# Designing a nanobody against a thioesterase domain-containing protein

The target is a thioesterase domain-containing protein from Alphaproteobacteria: MPSWGNILKRIEKGEMEKAPPHVTALNLYAGKLTVLEPGRIRYDWPVDPAYMNPVAVFGGYLATLADQTCSFALMTMLKDDQNFTTVDLQMHFFRPVTEGVLACEGHVLNVSKTQAYVEAVFTNGDGKLALKARAVERIIPA

The starting nanobody, numbered sequentially like the target rather than by an antibody scheme: QVQLVETGGGLVQPGGSLRLSCTASGFDFDFYLMTWYRQAPGKQRELVAVINGDGDQTNYTDSVRGRFTISRDNTKNMVYLQMNSLKPEDTAVYYCNVRGSDSWGQGTQVTVSS

All structures and binding effects described here are computed predictions, not laboratory measurements.

Trial 1. The change Q57I makes the nanobody more likely to bind, by the model. Gln57, in the binder's CDR2 loop, only grazes the target's Met77, Val111, Ser112 and Lys113, whereas isoleucine settles against Val111 and Ser112. A branched hydrocarbon probably suits the nonpolar Val111 better than a flexible, polar amide does. This variant becomes the parent sequence, on which further changes are made.

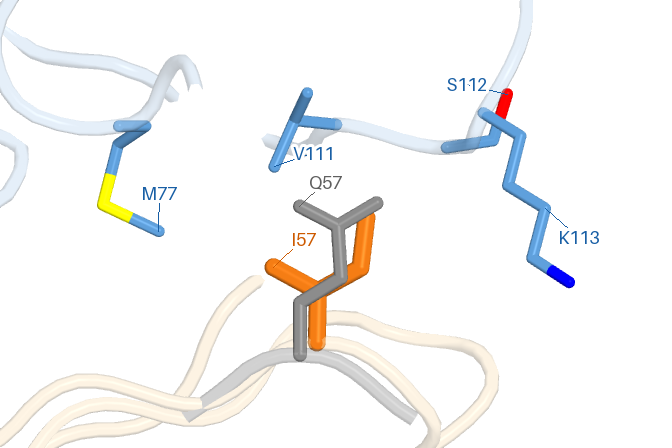
Q57I beside target Met77, Val111, Ser112 and Lys113, with the old side chain in gray, the new one in orange and the target's residues in blue. Each close-up shows one of several predicted models, with close polar atoms joined by dashes; the text goes by what most predictions agree on, which may be fewer bonds.

Trial 2. With I57R, predicted affinity falls. Arginine still touches the target's Val111 and adds hydrogen bonds to Gln82 and the backbone of Met77, but it gives up Ser112 and brings a positive charge close to the target's Lys79. Elsewhere, the binder's framework Tyr37 loses its hydrogen bond to the target's Glu37. Repulsion and these losses may outweigh the new bonds, and Ile57 stays.

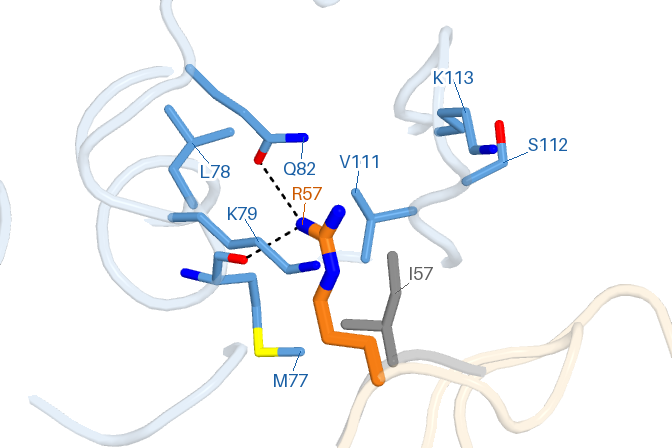
I57R with target Met77, Lys79, Gln82, Val111 and Ser112.

Trial 3. F31V, in CDR1, is computed to be unfavorable. Phe31 lies against the target's Asn110 and Tyr117, and its backbone forms a hydrogen bond with Asn110. Valine loses that bond and the Tyr117 contact, and merely brushes Leu109 and Asn110. Both side chains are nonpolar, so the difference probably lies in the reach and flat face of the ring. The parent keeps Phe31.

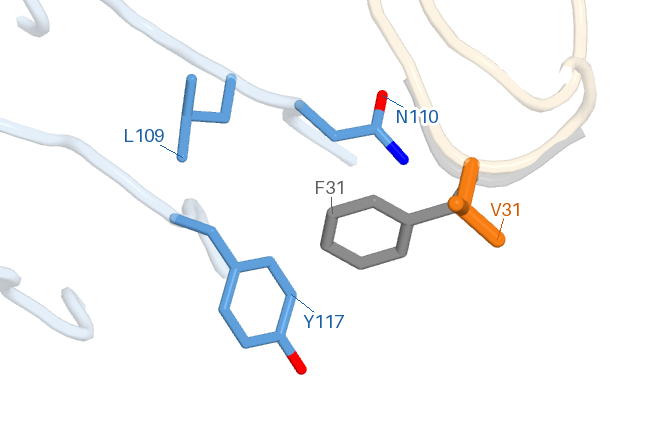
F31V near target Leu109, Asn110 and Tyr117.

Trial 4. G55D leaves predicted affinity about where it was. Neither glycine nor aspartate at this CDR2 position makes lasting contact with the target, so the added charge has no evident partner. The backbone hydrogen bond from the binder's Gly53 to the target's Asn110 disappears, with no clear cost. The change is not kept.

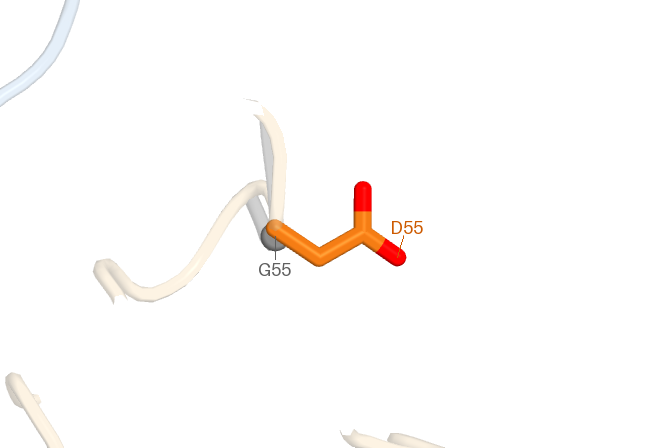
G55D, with no target residue close enough to be drawn.

Trial 5. Together, D54G/R99T are computed to be roughly neutral. In CDR2, Asp54 stays clear of the target, and glycine only skims its Asn110. In CDR3, Arg99 forms a hydrogen bond with the backbone of the target's Pro38 and touches Gly39, His107 and Leu109. The shorter threonine instead bonds to the backbone of Val108 and rests against Val108 and Leu109. This looks like an even trade, though the two changes could mask each other. Neither is carried forward.

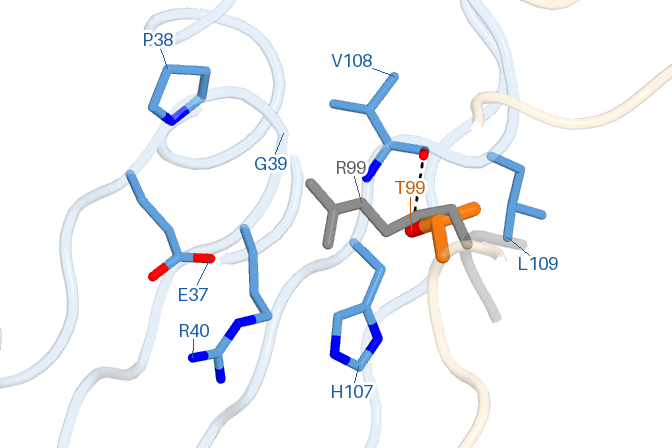
R99T with target Pro38, Gly39, His107, Val108 and Leu109.

Trial 6. Predicted affinity rises with N59V/R99P. At the end of CDR2, Asn59 touches the target's Pro38, while valine reaches both Pro38 and Met77, a nonpolar pair well suited to it. Pro99 gives up arginine's hydrogen bond and its contacts with Gly39 and His107, and sits against the target's Val108 and Leu109. Proline also restricts the backbone, which may steady CDR3. Either change or both could be responsible, and both join Ile57 in the parent sequence.

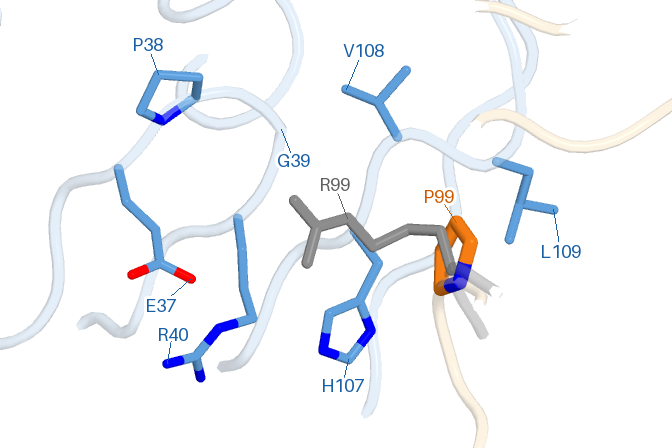
R99P with target Pro38, Gly39, His107, Val108 and Leu109.

Trial 7. By the model, G53I makes binding less likely. Isoleucine preserves the backbone hydrogen bond that Gly53 makes from CDR2 to the target's Asn110, and adds contact with that residue. However, the binder's Phe31 loses its own bond to Asn110 and its contact with the target's Tyr117. The bulky newcomer seems to crowd Phe31 out of place, so the parent retains Gly53.

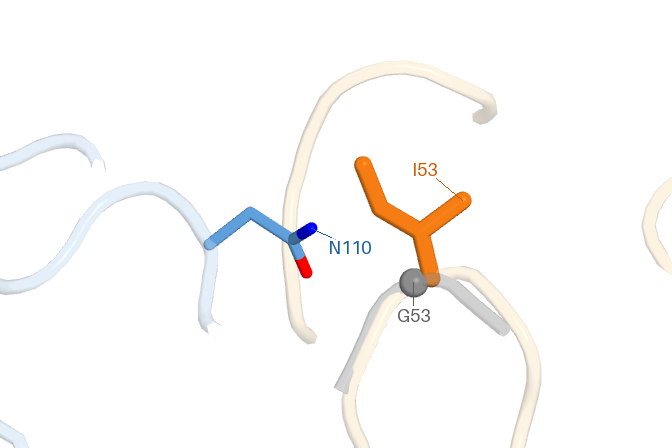
G53I next to target Asn110.

Trial 8. G53S has little effect on predicted affinity. Serine keeps the backbone hydrogen bond to the target's Asn110 and adds one from its hydroxyl, while the binder's Phe31 gains contact with the target's Leu109. A small polar side chain appears to fit where isoleucine is disruptive. The new bond may only repay the cost of shedding water, and the parent is unchanged.

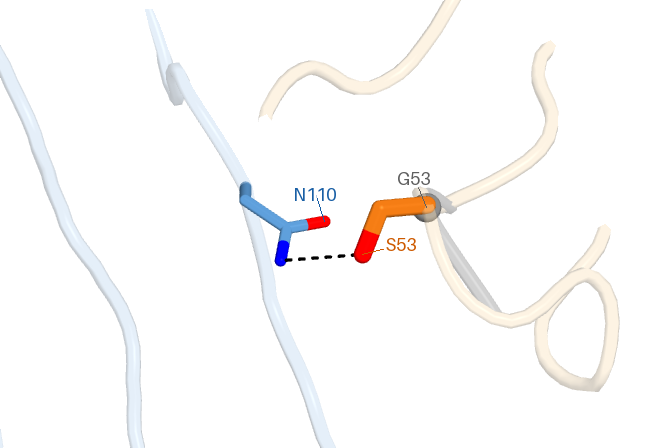
G53S next to target Asn110.

Trial 9. The model finds the nanobody about as likely to bind with Y32F as without it. Tyr32, in CDR1, leans on the target's Leu109, and phenylalanine does the same. The ring apparently supplies the contact, with little help from the hydroxyl. Tyr32 remains.

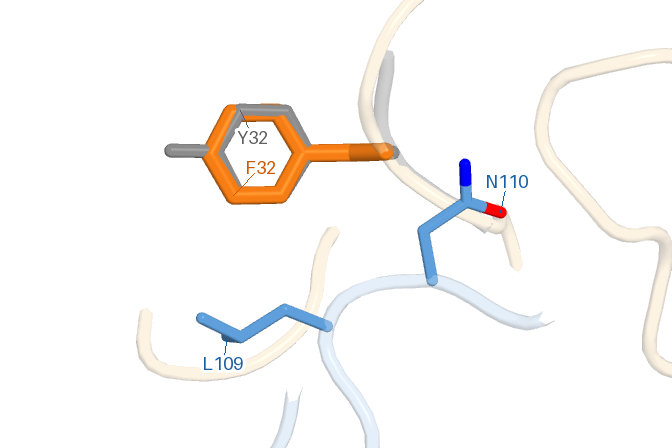
Y32F beside target Leu109 and Asn110.

Trial 10. Predicted affinity falls sharply with Y32E. Glutamate makes only glancing contact with the target's Leu109, and the binder's Leu33 and Pro99 also lose their side-chain contacts there, although Leu33 picks up the target's Met77. A carboxylate is a poor partner for leucine, and removing the ring seems to loosen the whole nonpolar cluster around it. The change is dropped.

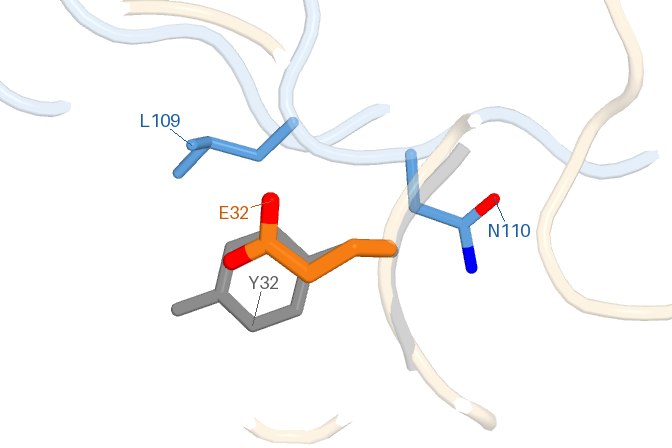
Y32E beside target Leu109 and Asn110.

Trial 11. Combining G53S/G55D gives a computed result close to the parent's. Ser53 again bonds to the target's Asn110 through both backbone and side chain, and Asp55, like the glycine it replaces, stays away from the target. The binder's Leu33 gains contact with Asn110. Two changes that each made little difference alone do no more together, and neither is adopted.

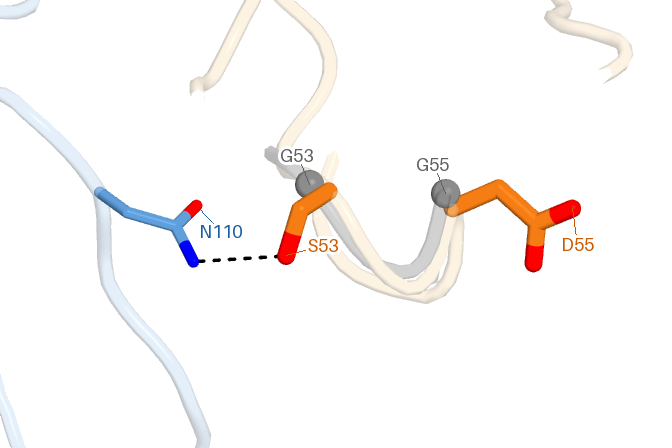
G53S/G55D, shown with target Asn110.

Trial 12. I57Q/P99R, which restores two starting residues while keeping Val59, is computed to be unfavorable. Ile57's contact with the target's Ser112 gives way to glutamine's light touch on Val111, Ser112 and Lys113. Arg99 retains proline's contacts with Val108 and Leu109, reaches Gly39, bonds to the backbone of Pro38 and forms a salt bridge with the target's Glu37. The binder's Leu33 shifts its side-chain contact from Leu109 to Met77.

Even with the salt bridge, the pair does worse than the parent, which stays. Trial 1 suggests that losing Ile57 contributes, but the effect of position 99 cannot be separated out.

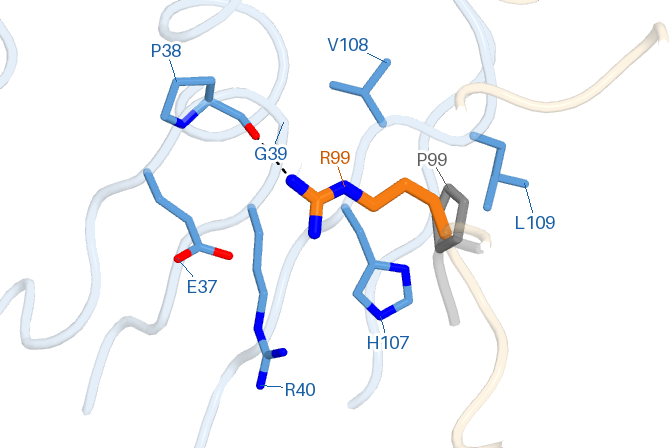
P99R with target Glu37, Pro38, Gly39, Val108 and Leu109.

Trial 13. G100P, in CDR3, hardly moves predicted affinity. Gly100 just reaches the target's His107, and the proline ring makes fuller contact with it. Meanwhile the binder's Tyr37 stops resting against the target's Glu37. The gain and loss may cancel, and Gly100 is retained.

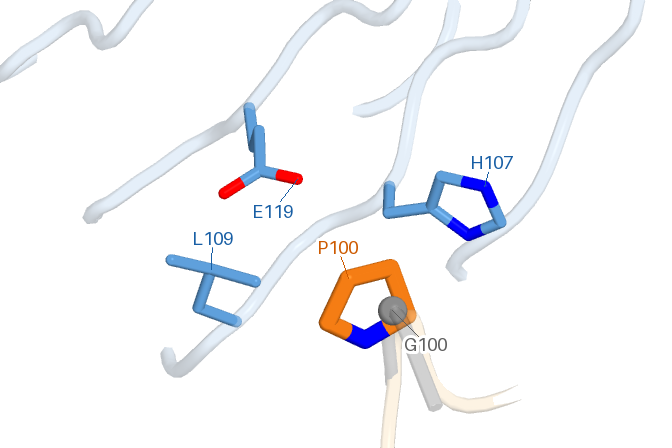
G100P near target His107, Leu109 and Glu119.

Trial 14. With N52G/G100F, the nanobody is much less likely to bind, by the model. Asn52, in CDR2, lies against the target's Val111 and forms a hydrogen bond with its backbone. Glycine has no side chain to do either and only grazes Asn110 and Val111. Phe100 finds no stable partner, losing even glycine's faint contact with His107.

The rest of the interface shifts too: the binder's Tyr37 and Pro99 lose close contact with the target's Glu37 and Val108, respectively, while Leu33 gains Asn110 and Asp56 gains Lys113. Removing the Asn52 anchor is a plausible cause, but Phe100 may share the blame. Both changes are discarded.

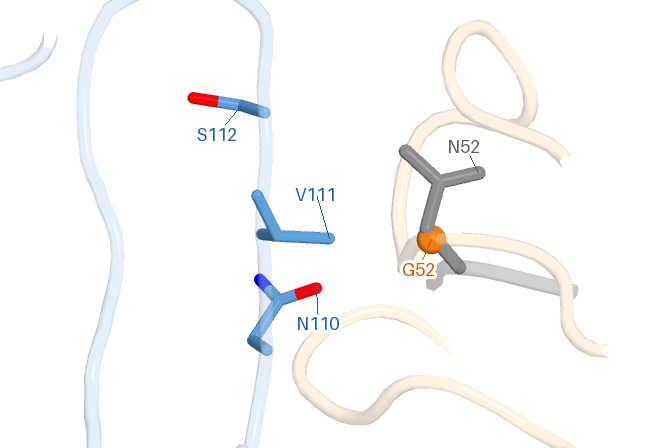
N52G beside target Asn110, Val111 and Ser112.

Trial 15. D30S/G53S is computed to make little difference. Position 30 in CDR1 does not engage the target as either aspartate or serine. Ser53 bonds to the target's Asn110 through its side chain, this time without the backbone bond that glycine makes. Serine again looks tolerated rather than helpful, and the parent stands.

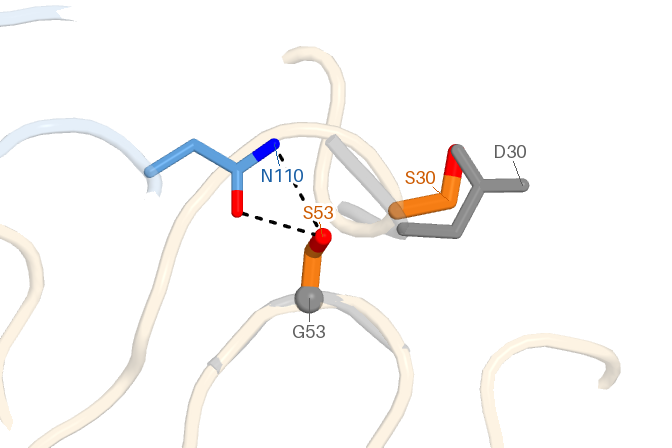
D30S/G53S, shown with target Asn110.

Trial 16. Predicted affinity holds about level with Y32F/G100P. Phe32 keeps tyrosine's contact with the target's Leu109. Pro100 meets His107 and Leu109, where glycine only brushed His107, but the neighboring Pro99 loses the target's Val108. Contact seems to be redistributed along CDR3 with no net benefit, so neither change is taken up.

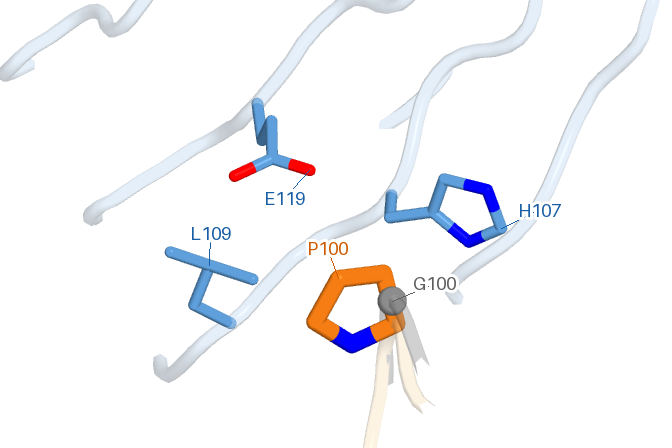
G100P near target His107, Leu109 and Glu119.

Trial 17. L33Y/N52T is computed to be strongly unfavorable. In the parent, Leu33 of CDR1 nestles against the target's Val108 and Leu109 and makes a backbone-to-backbone hydrogen bond with Leu109, while Asn52 holds Val111. The model cannot place the variant reliably, so its contacts cannot explain the result. Tyrosine may be too large for leucine's place, or threonine too short to replace asparagine's bond. The parent is kept.

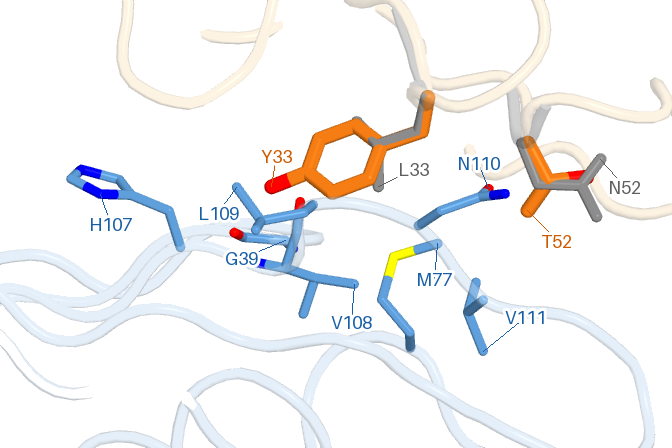
L33Y/N52T laid onto the parent's pose, with target Met77, Val108, Leu109, Asn110 and Val111.

Trial 18. For N52Y/P99F, predicted affinity falls steeply. Large aromatic rings replace Asn52, which bonds to the target's Val111, and Pro99, which rests on Val108 and Leu109. No dependable binding arrangement emerges, leaving the cause uncertain. Size alone is a doubtful explanation at position 99, where the long arginine can fit, while the loss of Asn52 is shared with trials 14 and 17. Neither change is kept.

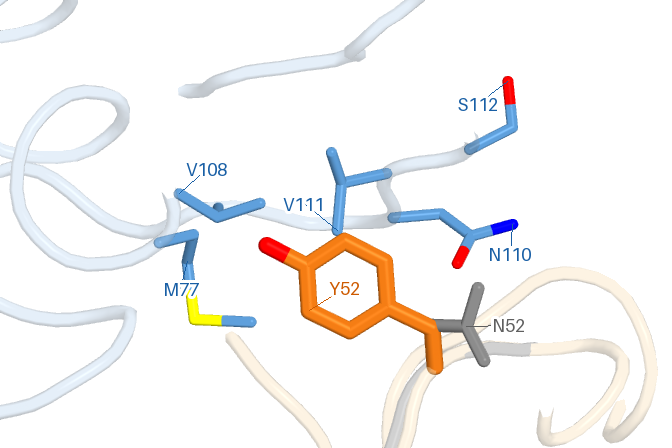
N52Y laid onto the parent's pose, with target Met77, Val108, Asn110, Val111 and Ser112.

The best design overall is the parent sequence from trial 6, carrying Q57I/N59V/R99P. By the model it is far more likely to bind than the starting nanobody, though confidence in its predicted interface is only moderate.

The final sequence: QVQLVETGGGLVQPGGSLRLSCTASGFDFDFYLMTWYRQAPGKQRELVAVINGDGDITVYTDSVRGRFTISRDNTKNMVYLQMNSLKPEDTAVYYCNVPGSDSWGQGTQVTVSS

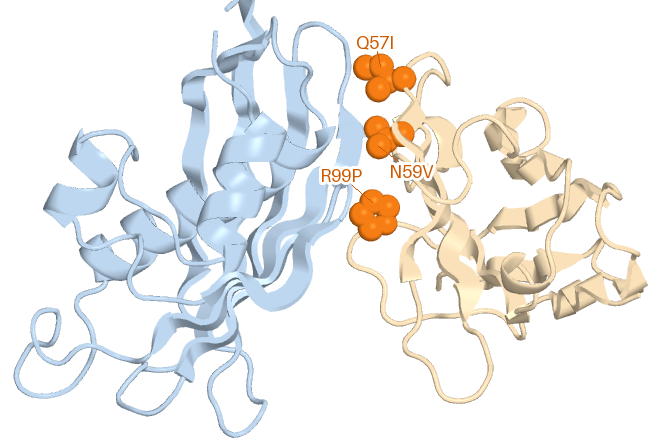
The whole final complex, with the target in pale blue, the binder in pale orange and the side chains that differ from the start as orange spheres.

What this target wants, according to the predictions, is a binder that follows its strand from Val108 to Val111, combining backbone hydrogen bonds with close nonpolar contact. They favor an aromatic ring at binder position 31 against the target's Asn110 and Tyr117, tyrosine or phenylalanine at 32 against Leu109, and keeping Leu33 along Val108 and Leu109. Asn52, bonded to the backbone of Val111, also looks worth keeping: every variant without it fares far worse, although each carries a second change. Position 53 is best left small, as glycine or serine beside Asn110.

Around that core, the predictions favor compact nonpolar side chains: Ile57 by the target's Ser112 and, supported only as a pair, Val59 on Pro38 and Met77 with Pro99 on Val108 and Leu109. The binder's Tyr37, Leu47 and Val50 complete the contact with the target's Glu37, Pro38 and Met77, though they were never varied. The changes tried at binder positions 30, 54 and 55, and proline at 100, offer no clear computed gain.

The predictions argue against shrinking the ring at 31 to valine, putting a negative charge at 32 beside the target's Leu109, adding bulk at 53, or placing a positive charge at 57 near the target's Lys79. Extra hydrogen bonds or a salt bridge bring no predicted gain in the variants that form them, so a close fit along the strand comes first.